Tuning a helical minibinder against a YgaB-like protein

The YgaB-like family protein from Kurthia sp. 11kri321 poses a problem of mixed chemistry. Its long, mostly helical site sets greasy side chains among acids, amides and bases, and a binder has to cover the former without stripping the latter of water and leaving them unpaired. All structures and binding effects described here come from computational prediction, not laboratory measurement.

Target sequence: MGRELIIKFEELEKLQNEIQVLDERVFLIESAIERSLEDSDVFLRLQKMRESCVEQLEKKKAEENSCSIAHKNLKAEFGVLRIGIF

Starting binder, 83 residues: SLEALQEVLAEAQEVHAYNQRKLKKYQRKFKKFFKLYKKAPSKLLKKKLKFLKRKVRIYQSEVDEYAGLIKIVKAKIKKVKAA

This is the structural model for those sequences.
Amino acid sequence: MGRELIIKFEELEKLQNEIQVLDERVFLIESAIERSLEDSDVFLRLQKMRESCVEQLEKKKAEENSCSIAHKNLKAEFGVLRIGIF
Amino acid sequence: SLEALQEVLAEAQEVHAYNQRKLKKYQRKFKKFFKLYKKAPSKLLKKKLKFLKRKVRIYQSEVDEYAGLIKIVKAKIKKVKAA
């Protein structure tokens, strides 16, 4: 049970780190868009890159949410079943 | 049973040690990037510091929680041994 909690928390941490990387990437792309000429080829390509990164970010957030629920359930199971906390 | 409680204690201690290692890891990372931010402030570094501070808060909360759980389990073991 304790090892299962650690494994699940490691999975959650990995997802959270990946989300942070994507979030920082979106920030950088948005900064580049602000410096580009509106409606230029560069501006339009940056907009597409932003949309792709946001889509990946939302997918990872959904995975994180599912993993967070699983970890929370394991943790509650540990407290209730093993320790008898009521 | 006493054996079951001792197993739970060992498991809780293992998770607690894990949380303590992670807390120290993110505290060190926060200090490192805070020094970089002081030298060259940027919005990107501020964003990273915010993430690291949140990780510190999460693992500090887990450390506090499992410290409490360990106390409870140890008290139960003591009562069983006294009976």

Each trial modifies the best design so far, called the reference, which is initially the starting binder. Residues belong to the binder unless labelled as the target's.

Trial 1 combines p.Glu11Lys, p.Lys48Arg, p.Glu62Ser and p.Tyr66Glu. In the reference, Glu11, Lys48 and Glu62 form salt bridges with target Arg82, Glu24 and Lys75, respectively, and Tyr66 lies against target Lys75 and Phe78. The mutant looks like a step backward in prediction. Arg48 keeps its bridge and Glu66 pairs with target Arg82, but positions 11 and 66 both leave target Phe78, and Ser62 has no steady partner. Uncovering that ring probably contributes.

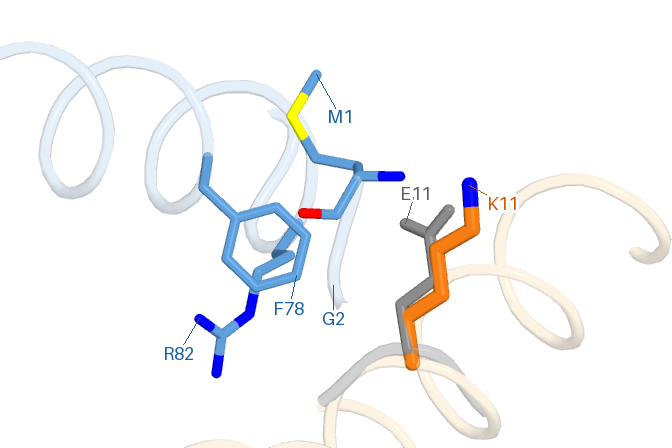
The p.Glu11Lys site with target Met1, Gly2, Phe78 and Arg82, showing the old side chain in gray, the new in orange and the target in blue. Here and below, any dashes link polar atoms that lie close in one sampled model; the discussion ignores those that don't recur across predictions.

Trial 2 makes p.Tyr18Phe, p.Lys22Gln and p.Lys47Arg. Tyr18 hydrogen-bonds to target Glu10, Lys22 bridges target Glu10 and Glu13, and Lys47 bridges target Asp23. Given these changes, the binder is expected to bind about as well. Phe18 retains tyrosine's packing against target Ile6, Phe9 and Glu10, Gln22 hydrogen-bonds to target Glu13, and Arg47 keeps the bridge. The tyrosine hydroxyl seems dispensable, but the reference stays.

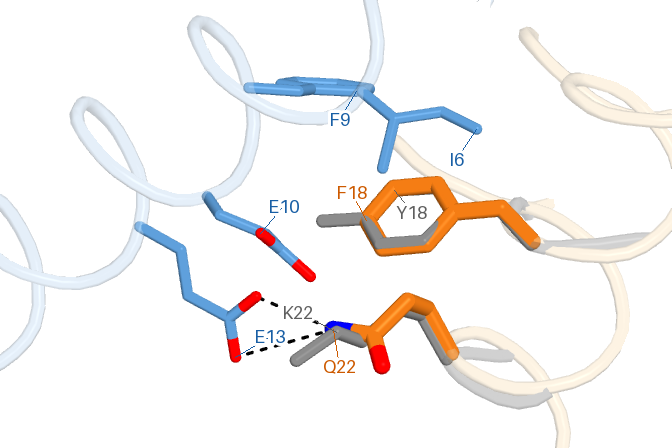
Substitutions p.Tyr18Phe and p.Lys22Gln with target Ile6, Phe9, Glu10 and Glu13.

Trial 3 introduces p.Glu11Leu, p.Val15Leu and p.Phe51Ala. Glu11 contacts target Phe78 and Arg82; Val15, target Gly2, Leu5 and Ile6; and Phe51, target Gln16, Asn17 and Gln20. The model estimates greatly diminished binding. Leu15 keeps its partners, but Leu11 cannot form a salt bridge and Ala51 reaches only target Gln20. Either loss could be responsible.

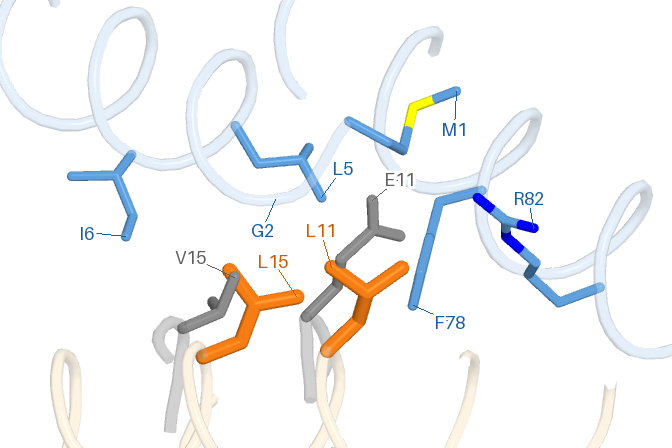
Substitutions p.Val15Leu and p.Glu11Leu with target Leu5, Ile6, Phe78 and Arg82.

Trial 4 tests p.Glu11Tyr, p.Leu44Met, p.Phe51Leu and p.Glu62Lys. The two glutamates pair with target Arg82 and Lys75, Leu44 rests on target Glu24 and Phe27, and Phe51 covers the target's amides. The predicted effect is strongly unfavorable. No reliable binding arrangement emerges, so contacts cannot explain the result.

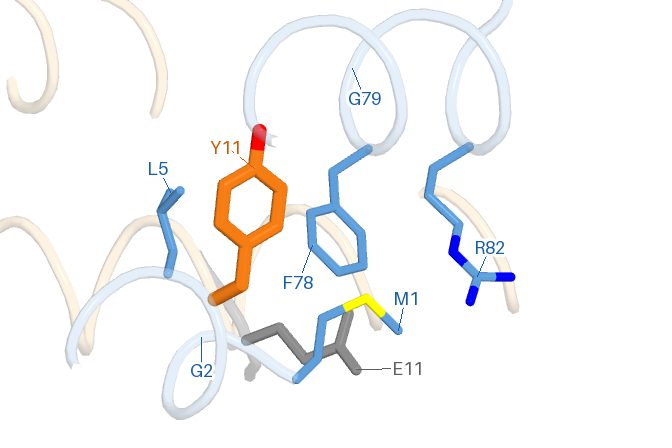
The p.Glu11Tyr site with target Met1, Gly2, Phe78 and Arg82.

Trial 5 brings p.Glu7Asp, p.Leu44Ser and p.Ile72Thr. Glu7 bridges target Arg82, Leu44 meets target Glu24 and Phe27, and Ile72 grazes target Ile83. The variant shows a predicted affinity loss. Asp7 and Thr72 lack steady contacts, Ser44 only brushes target Phe27, and Lys48 loses its bridge. These smaller side chains plausibly lack the reach.

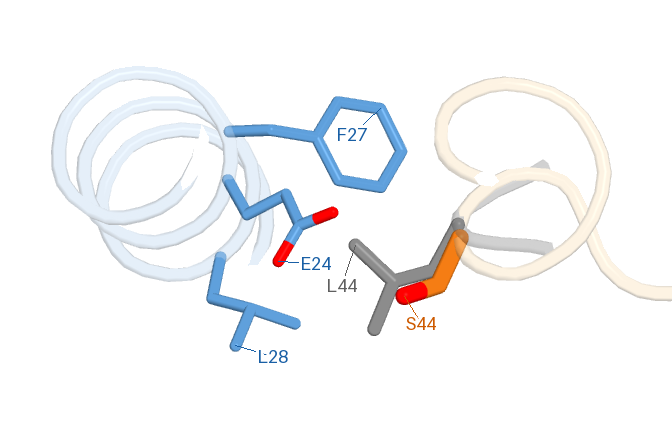
The p.Leu44Ser site with target Glu24, Phe27 and Leu28.

Trial 6 combines p.Lys25Ala, p.Glu65Asp and p.Tyr66His. Lys25 pairs with target Glu13 and Glu65 with target Lys75, while Tyr66 covers target Lys75 and Phe78. As modelled, this mutant is a setback. Asp65 keeps its bridge, but Ala25 disengages and His66 makes only glancing contact. Both the lost charge pair and the smaller ring may matter.

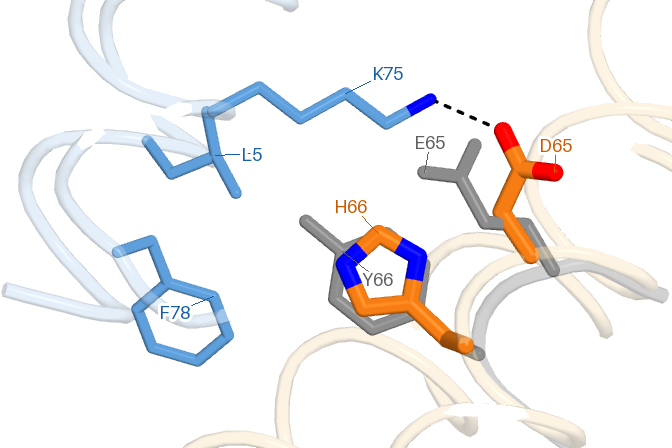
Substitutions p.Tyr66His and p.Glu65Asp with target Leu5, Lys75 and Phe78.

Trial 7 makes p.Glu11Lys, p.Tyr18His, p.Lys55Leu and p.Ile58Lys. Glu11 bridges target Arg82, Tyr18 covers target Ile6, Phe9 and Glu10, Lys55 hydrogen-bonds to target Gln16, and Ile58 skims target Phe9. This binder is expected to bind far worse. It shifts on the target: His18 now meets target Phe9 and Glu13, Lys11 meets target Ile6, and positions 7, 8 and 11 all release target Arg82. Charge reversal near that arginine may encourage the slip.

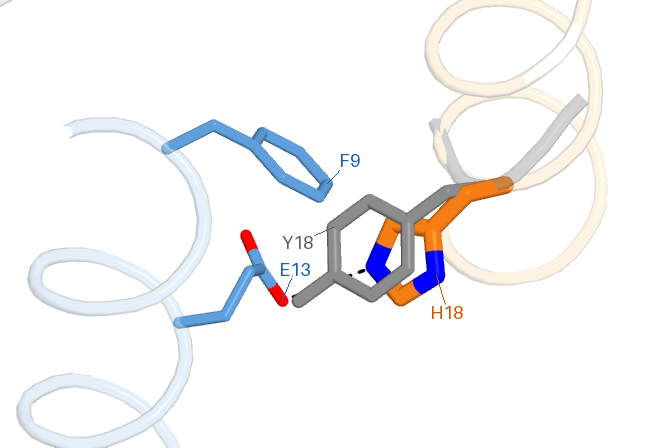
The p.Tyr18His site with target Phe9 and Glu13, the old binder overlaid on the new pose.

Trial 8 introduces p.Tyr26Arg, p.Lys55Thr, p.Glu65Asp and p.Tyr66Trp. Tyr26 and Lys55 hydrogen-bond to target Glu13 and Gln16, respectively, while Glu65 and Tyr66 share target Lys75. The model estimates little change in binding, and the reference stays. Arg26 bridges target Glu13, Asp65 holds its bridge, and Thr55 loses contact. Trp66 covers target Leu5, Lys75 and Phe78, suggesting that another large aromatic fits here.

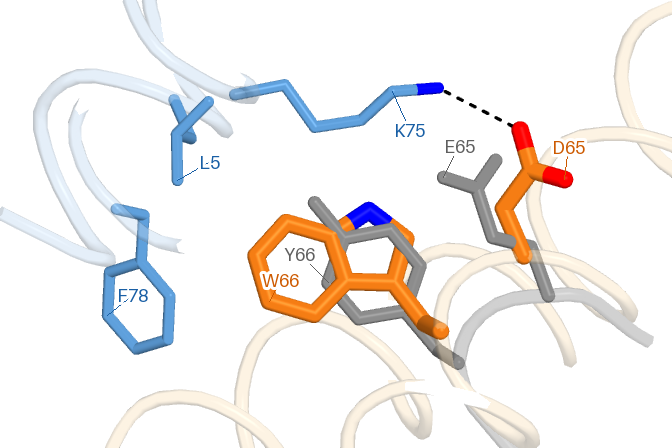
Substitutions p.Tyr66Trp and p.Glu65Asp with target Leu5, Lys75 and Phe78.

Trial 9 tests p.Tyr18Glu, p.Glu62Arg and p.Val73Ser. Tyr18 lies over target Ile6, Phe9 and Glu10, Glu62 contacts target Phe9 and Lys75, and Val73 touches target Ile83. The computed effect is unfavorable. Glu18 sits near the like-charged target Glu10, Arg62 keeps only target Phe9, and Ser73 disengages. Repulsion and lost packing are both likely costs.

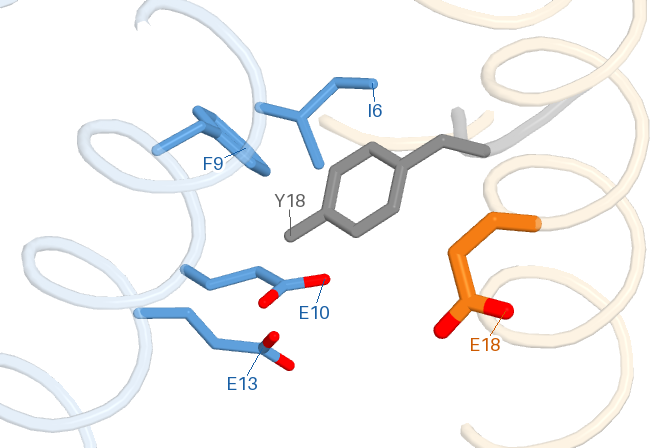
The p.Tyr18Glu site with target Ile6, Phe9, Glu10 and Glu13.

Trial 10 brings p.Glu11Phe, p.Glu14Met and p.Phe51Ile. Glu11 pairs with target Arg82, Glu14 touches target Ile6, and Phe51 spans the target's amides. A large affinity loss is predicted. Phe11 meets target Met1, Gly2 and Phe78, and Met14 adds target Gly2 and Arg3, but Ile51 retains only target Gln20. The added packing apparently cannot repay the lost bridge and amide coverage.

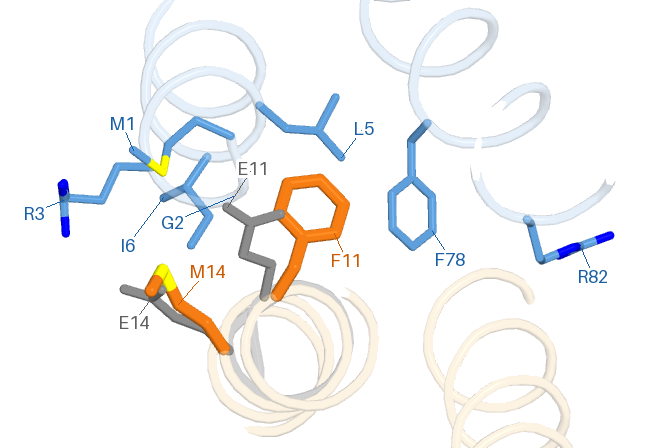
Substitutions p.Glu11Phe and p.Glu14Met with target Gly2, Arg3, Ile6, Phe78 and Arg82.

Trial 11 combines p.Tyr18Phe, p.Phe51Leu, p.Glu62Asp and p.Ile72Val. Tyr18 bonds to target Glu10, Phe51 covers the amides, Glu62 bridges target Lys75, and Ile72 grazes target Ile83. In prediction, the mutant looks like a long step backward. Phe18, Asp62 and Val72 largely preserve their contacts, whereas Leu51 loses target Gln16 and Asn17. Position 51 is the leading suspect, though not isolated: a flat ring can lie across amides in a way that a branched chain cannot.

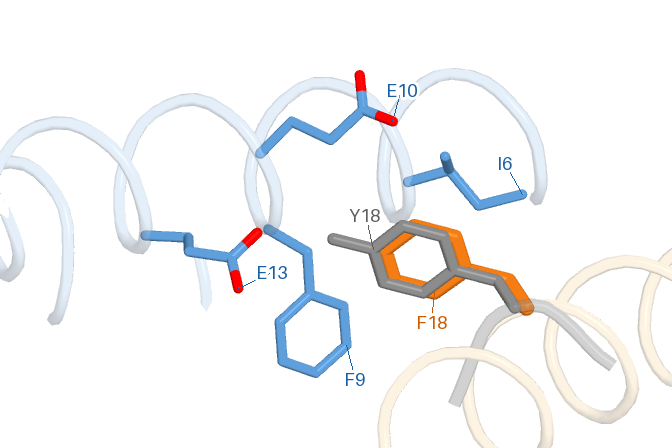
The p.Tyr18Phe site with target Ile6, Phe9, Glu10 and Glu13.

Trial 12 makes p.Glu14Lys, p.Lys47Asn and p.Phe51Leu. Glu14 touches target Ile6, Lys47 contacts target Asp23 and Phe27, and Phe51 rests on the amides. With these changes, much weaker binding is expected. Lys14 keeps its contact, Asn47 has no steady partner, and Leu51 again reaches only target Gln20. The repetition strengthens the case for the ring, although Glu11 and Lys48 also lose their bridges.

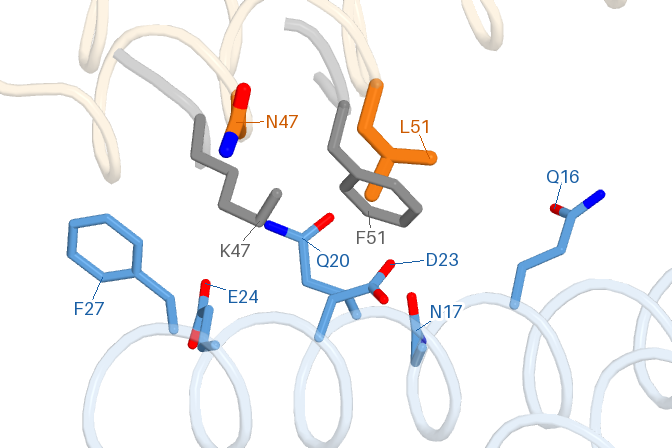
Substitutions p.Phe51Leu and p.Lys47Asn with target Gln16, Asn17, Gln20, Asp23 and Phe27.

Trial 13 introduces p.Lys22Glu, p.Lys48Arg, p.Tyr66Leu and p.Lys76Val. Lys22 bridges target Glu10 and Glu13, Lys48 bridges target Glu24, Tyr66 covers target Lys75 and Phe78, and Lys76 bonds to the backbone of target Ile83. The model estimates diminished binding. Arg48 remains paired, but Leu66 and Val76 lose contact, and Glu22 faces target Glu13, which probably repels it.

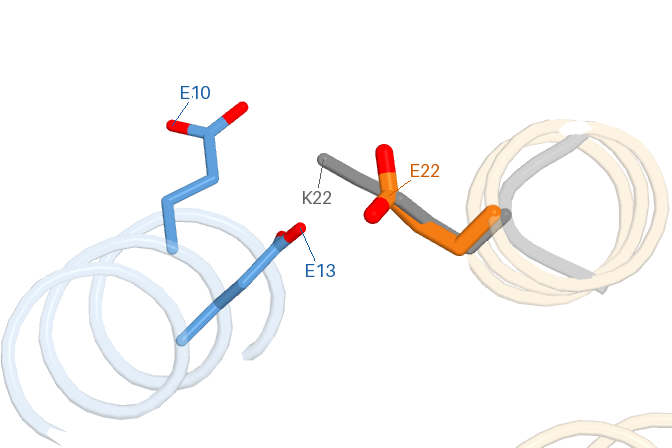
The p.Lys22Glu site with target Glu10 and Glu13.

Trial 14 tests p.Glu11Asp, p.Ile58Val and p.Glu65Val. Glu11 contacts target Phe78 and Arg82, Ile58 skims target Phe9, and Glu65 bridges target Lys75. The predicted effect is roughly null, and the reference stays. Asp11 keeps both partners, Val58 still skims the ring, and Val65 disengages. That bridge seems expendable, perhaps because Glu62 also pairs with target Lys75.

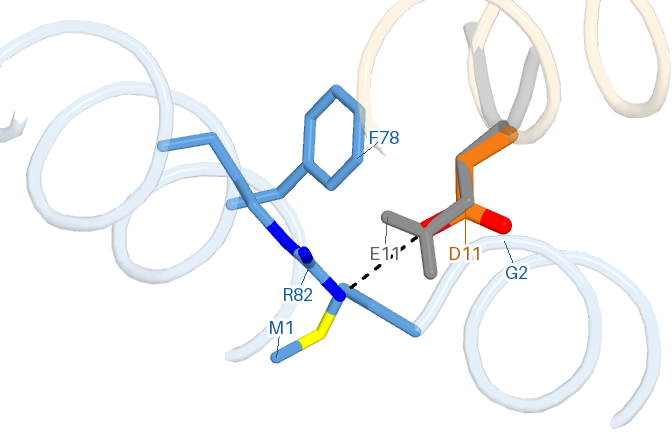
The p.Glu11Asp site with target Met1, Gly2, Phe78 and Arg82.

Trial 15 brings p.Val8Thr, p.Tyr18Phe and p.Lys47Met. Val8 touches target Arg82 and Ile83, Tyr18 bonds to target Glu10, and Lys47 bridges target Asp23 while leaning on target Phe27. The variant shows a predicted affinity gain and becomes the reference, carrying all three substitutions forward. Thr8 meets target Phe78 and hydrogen-bonds to target Arg82, while Phe18 preserves the ring's packing. Met47 lies along target Asp23, Glu24 and Phe27, its backbone bonding to target Gln20. The new bonds and flexible hydrophobic packing may outweigh the bridges lost at positions 7, 22 and 47.

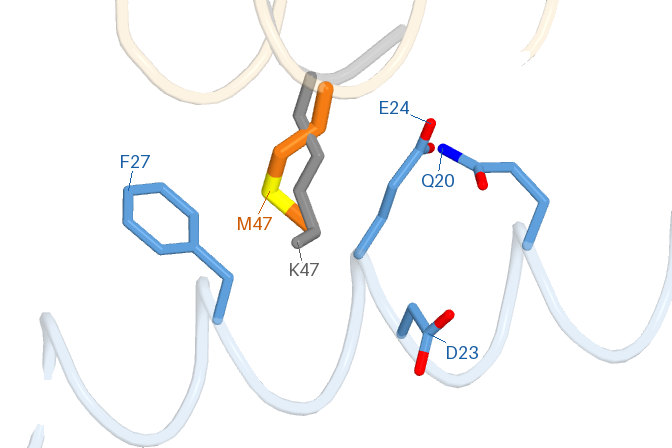
The p.Lys47Met site with target Gln20, Asp23, Glu24 and Phe27.

Trial 16 combines p.Lys25Arg, p.Phe51Trp, p.Tyr59Arg and p.Tyr66His. Lys25 bridges target Glu13, Phe51 spans the amides, and Tyr59 and Tyr66 touch target Phe9 and Phe78, respectively. The modelled mutant looks worse than the new reference. Arg59 gains bridges to target Glu10 and Glu13, but Arg25 disengages, Trp51 loses target Gln16, and His66 scarcely reaches the target. Extra salt bridges apparently do not guarantee a better fit.

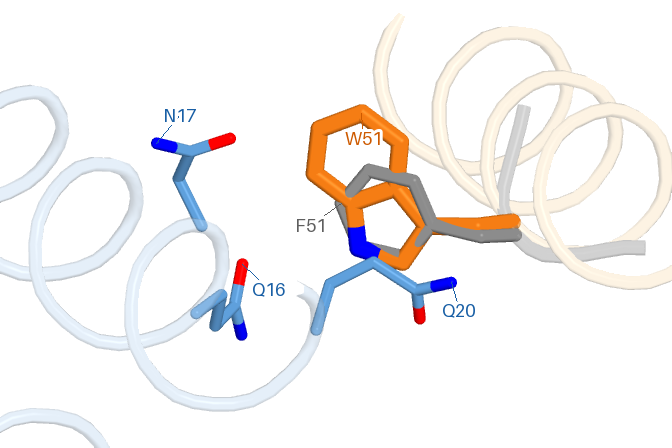
The p.Phe51Trp site with target Gln16, Asn17 and Gln20.

Trial 17 makes p.Glu11Asp, p.Met47Phe and p.Lys55Arg. Glu11 bridges target Arg82 and now bonds to the backbone of target Met1, Met47 contacts target Gln20, Asp23, Glu24 and Phe27, and Lys55 bonds to target Gln16. This binder is expected to bind worse. Arg55 adds a bridge to target Glu13, but Asp11, though still bridged, loses target Met1, and Phe47 loses target Gln20 and Phe27. Glutamate's reach and methionine's flexibility may both count.

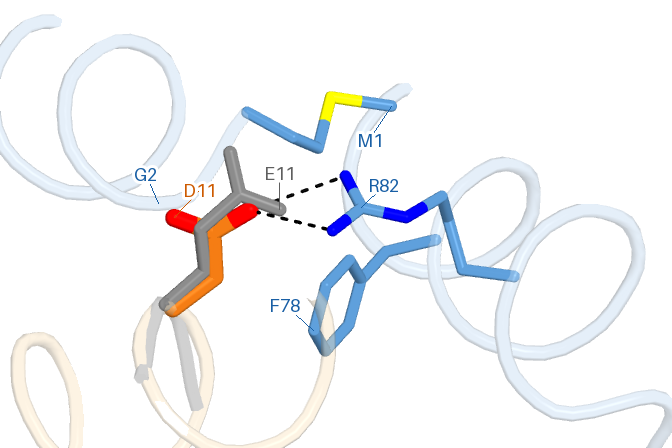
The p.Glu11Asp site with target Met1, Gly2, Phe78 and Arg82.

Trial 18 introduces p.Asn19His, p.Tyr59Asn, p.Leu69Lys and p.Val73Leu. Asn19 grazes target Phe9, Tyr59 rests on it, Leu69 touches target Ile83 and Ile85, and Val73 meets target Ile83. The model estimates boosted binding, and all four substitutions enter the reference. His19 and Ile58 settle against target Phe9 as Asn59 recedes. Lys69 lies along target Phe78 and Ile83, Leu73 keeps target Ile83, and Arg54 gains a bridge to target Glu64. The benefit plausibly reflects this joint repacking, with no single substitution credited.

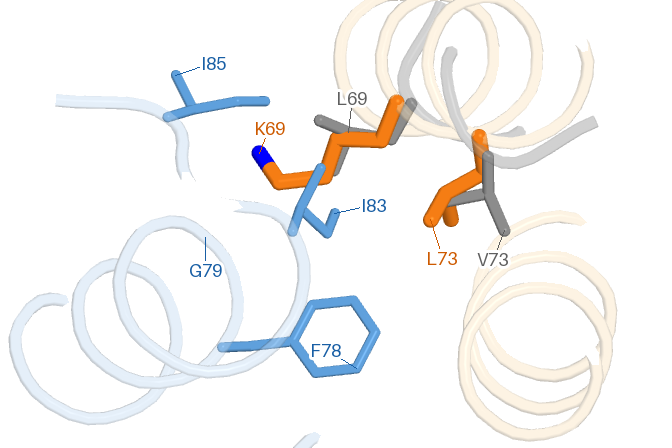
Substitutions p.Leu69Lys and p.Val73Leu with target Phe78, Gly79, Ile83 and Ile85.

Trial 19 tests p.Glu11Phe, p.Glu65Asp and p.Leu73Gly. Glu11 bridges target Arg82 and bonds to the backbone of target Met1 and Gly2, Glu65 bridges target Lys75, and Leu73 covers target Ile83. The computed effect is unfavorable. Phe11 keeps the packing but none of the polar bonds, Asp65 disengages, and Gly73 merely brushes target Phe86. These losses probably add up, and glycine may also loosen the helix.

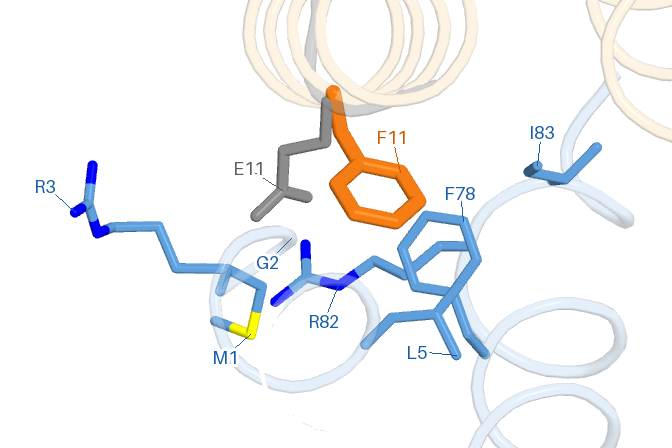
The p.Glu11Phe site with target Met1, Gly2, Phe78 and Arg82.

The best design overall comes from trial 18. It carries p.Val8Thr, p.Tyr18Phe, p.Asn19His, p.Lys47Met, p.Tyr59Asn, p.Leu69Lys and p.Val73Leu, has a confidently modelled interface, and is predicted to bind better than the start.

Final sequence: SLEALQETLAEAQEVHAFHQRKLKKYQRKFKKFFKLYKKAPSKLLKMKLKFLKRKVRINQSEVDEYAGKIKILKAKIKKVKAA

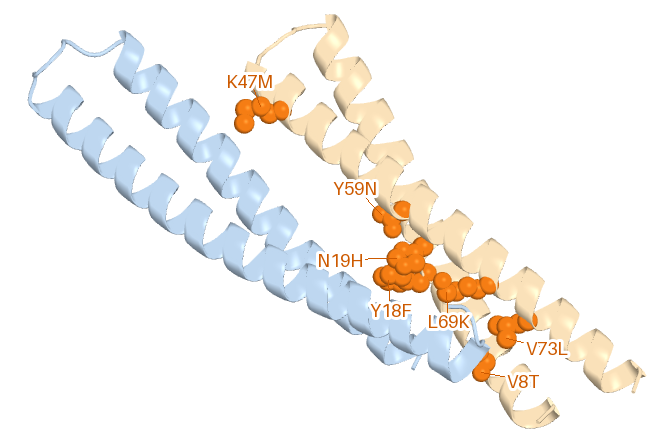
The final complex, with the target pale blue, the binder pale orange and side chains that differ from the start as orange spheres.

What this target wants must be inferred from grouped substitutions, but patterns recur. The predictions favor phenylalanine at 51, across target Gln16, Asn17 and Gln20: every variant with an aliphatic residue there fares far worse, and the tryptophan variant also falls behind. They favor an acid at 11, preferably glutamate, linking target Arg82 to the target's N-terminal backbone. They also favor phenylalanine or tyrosine at 18 over target Ile6 and Phe9, and tyrosine or tryptophan at 66 against target Phe78.

Around these anchors, the favored design has Thr8 bonding to target Arg82, His19 on target Phe9, Leu44 and Met47 on target Phe27, and Lys69 and Leu73 on target Ile83. Lys22, Lys48 and Glu62 meet opposite charges. The predictions argue against acids at 18 or 22, basic or hydrophobic residues at 11, bases at 62, and smaller side chains that give up packing at 44, 66 or 73.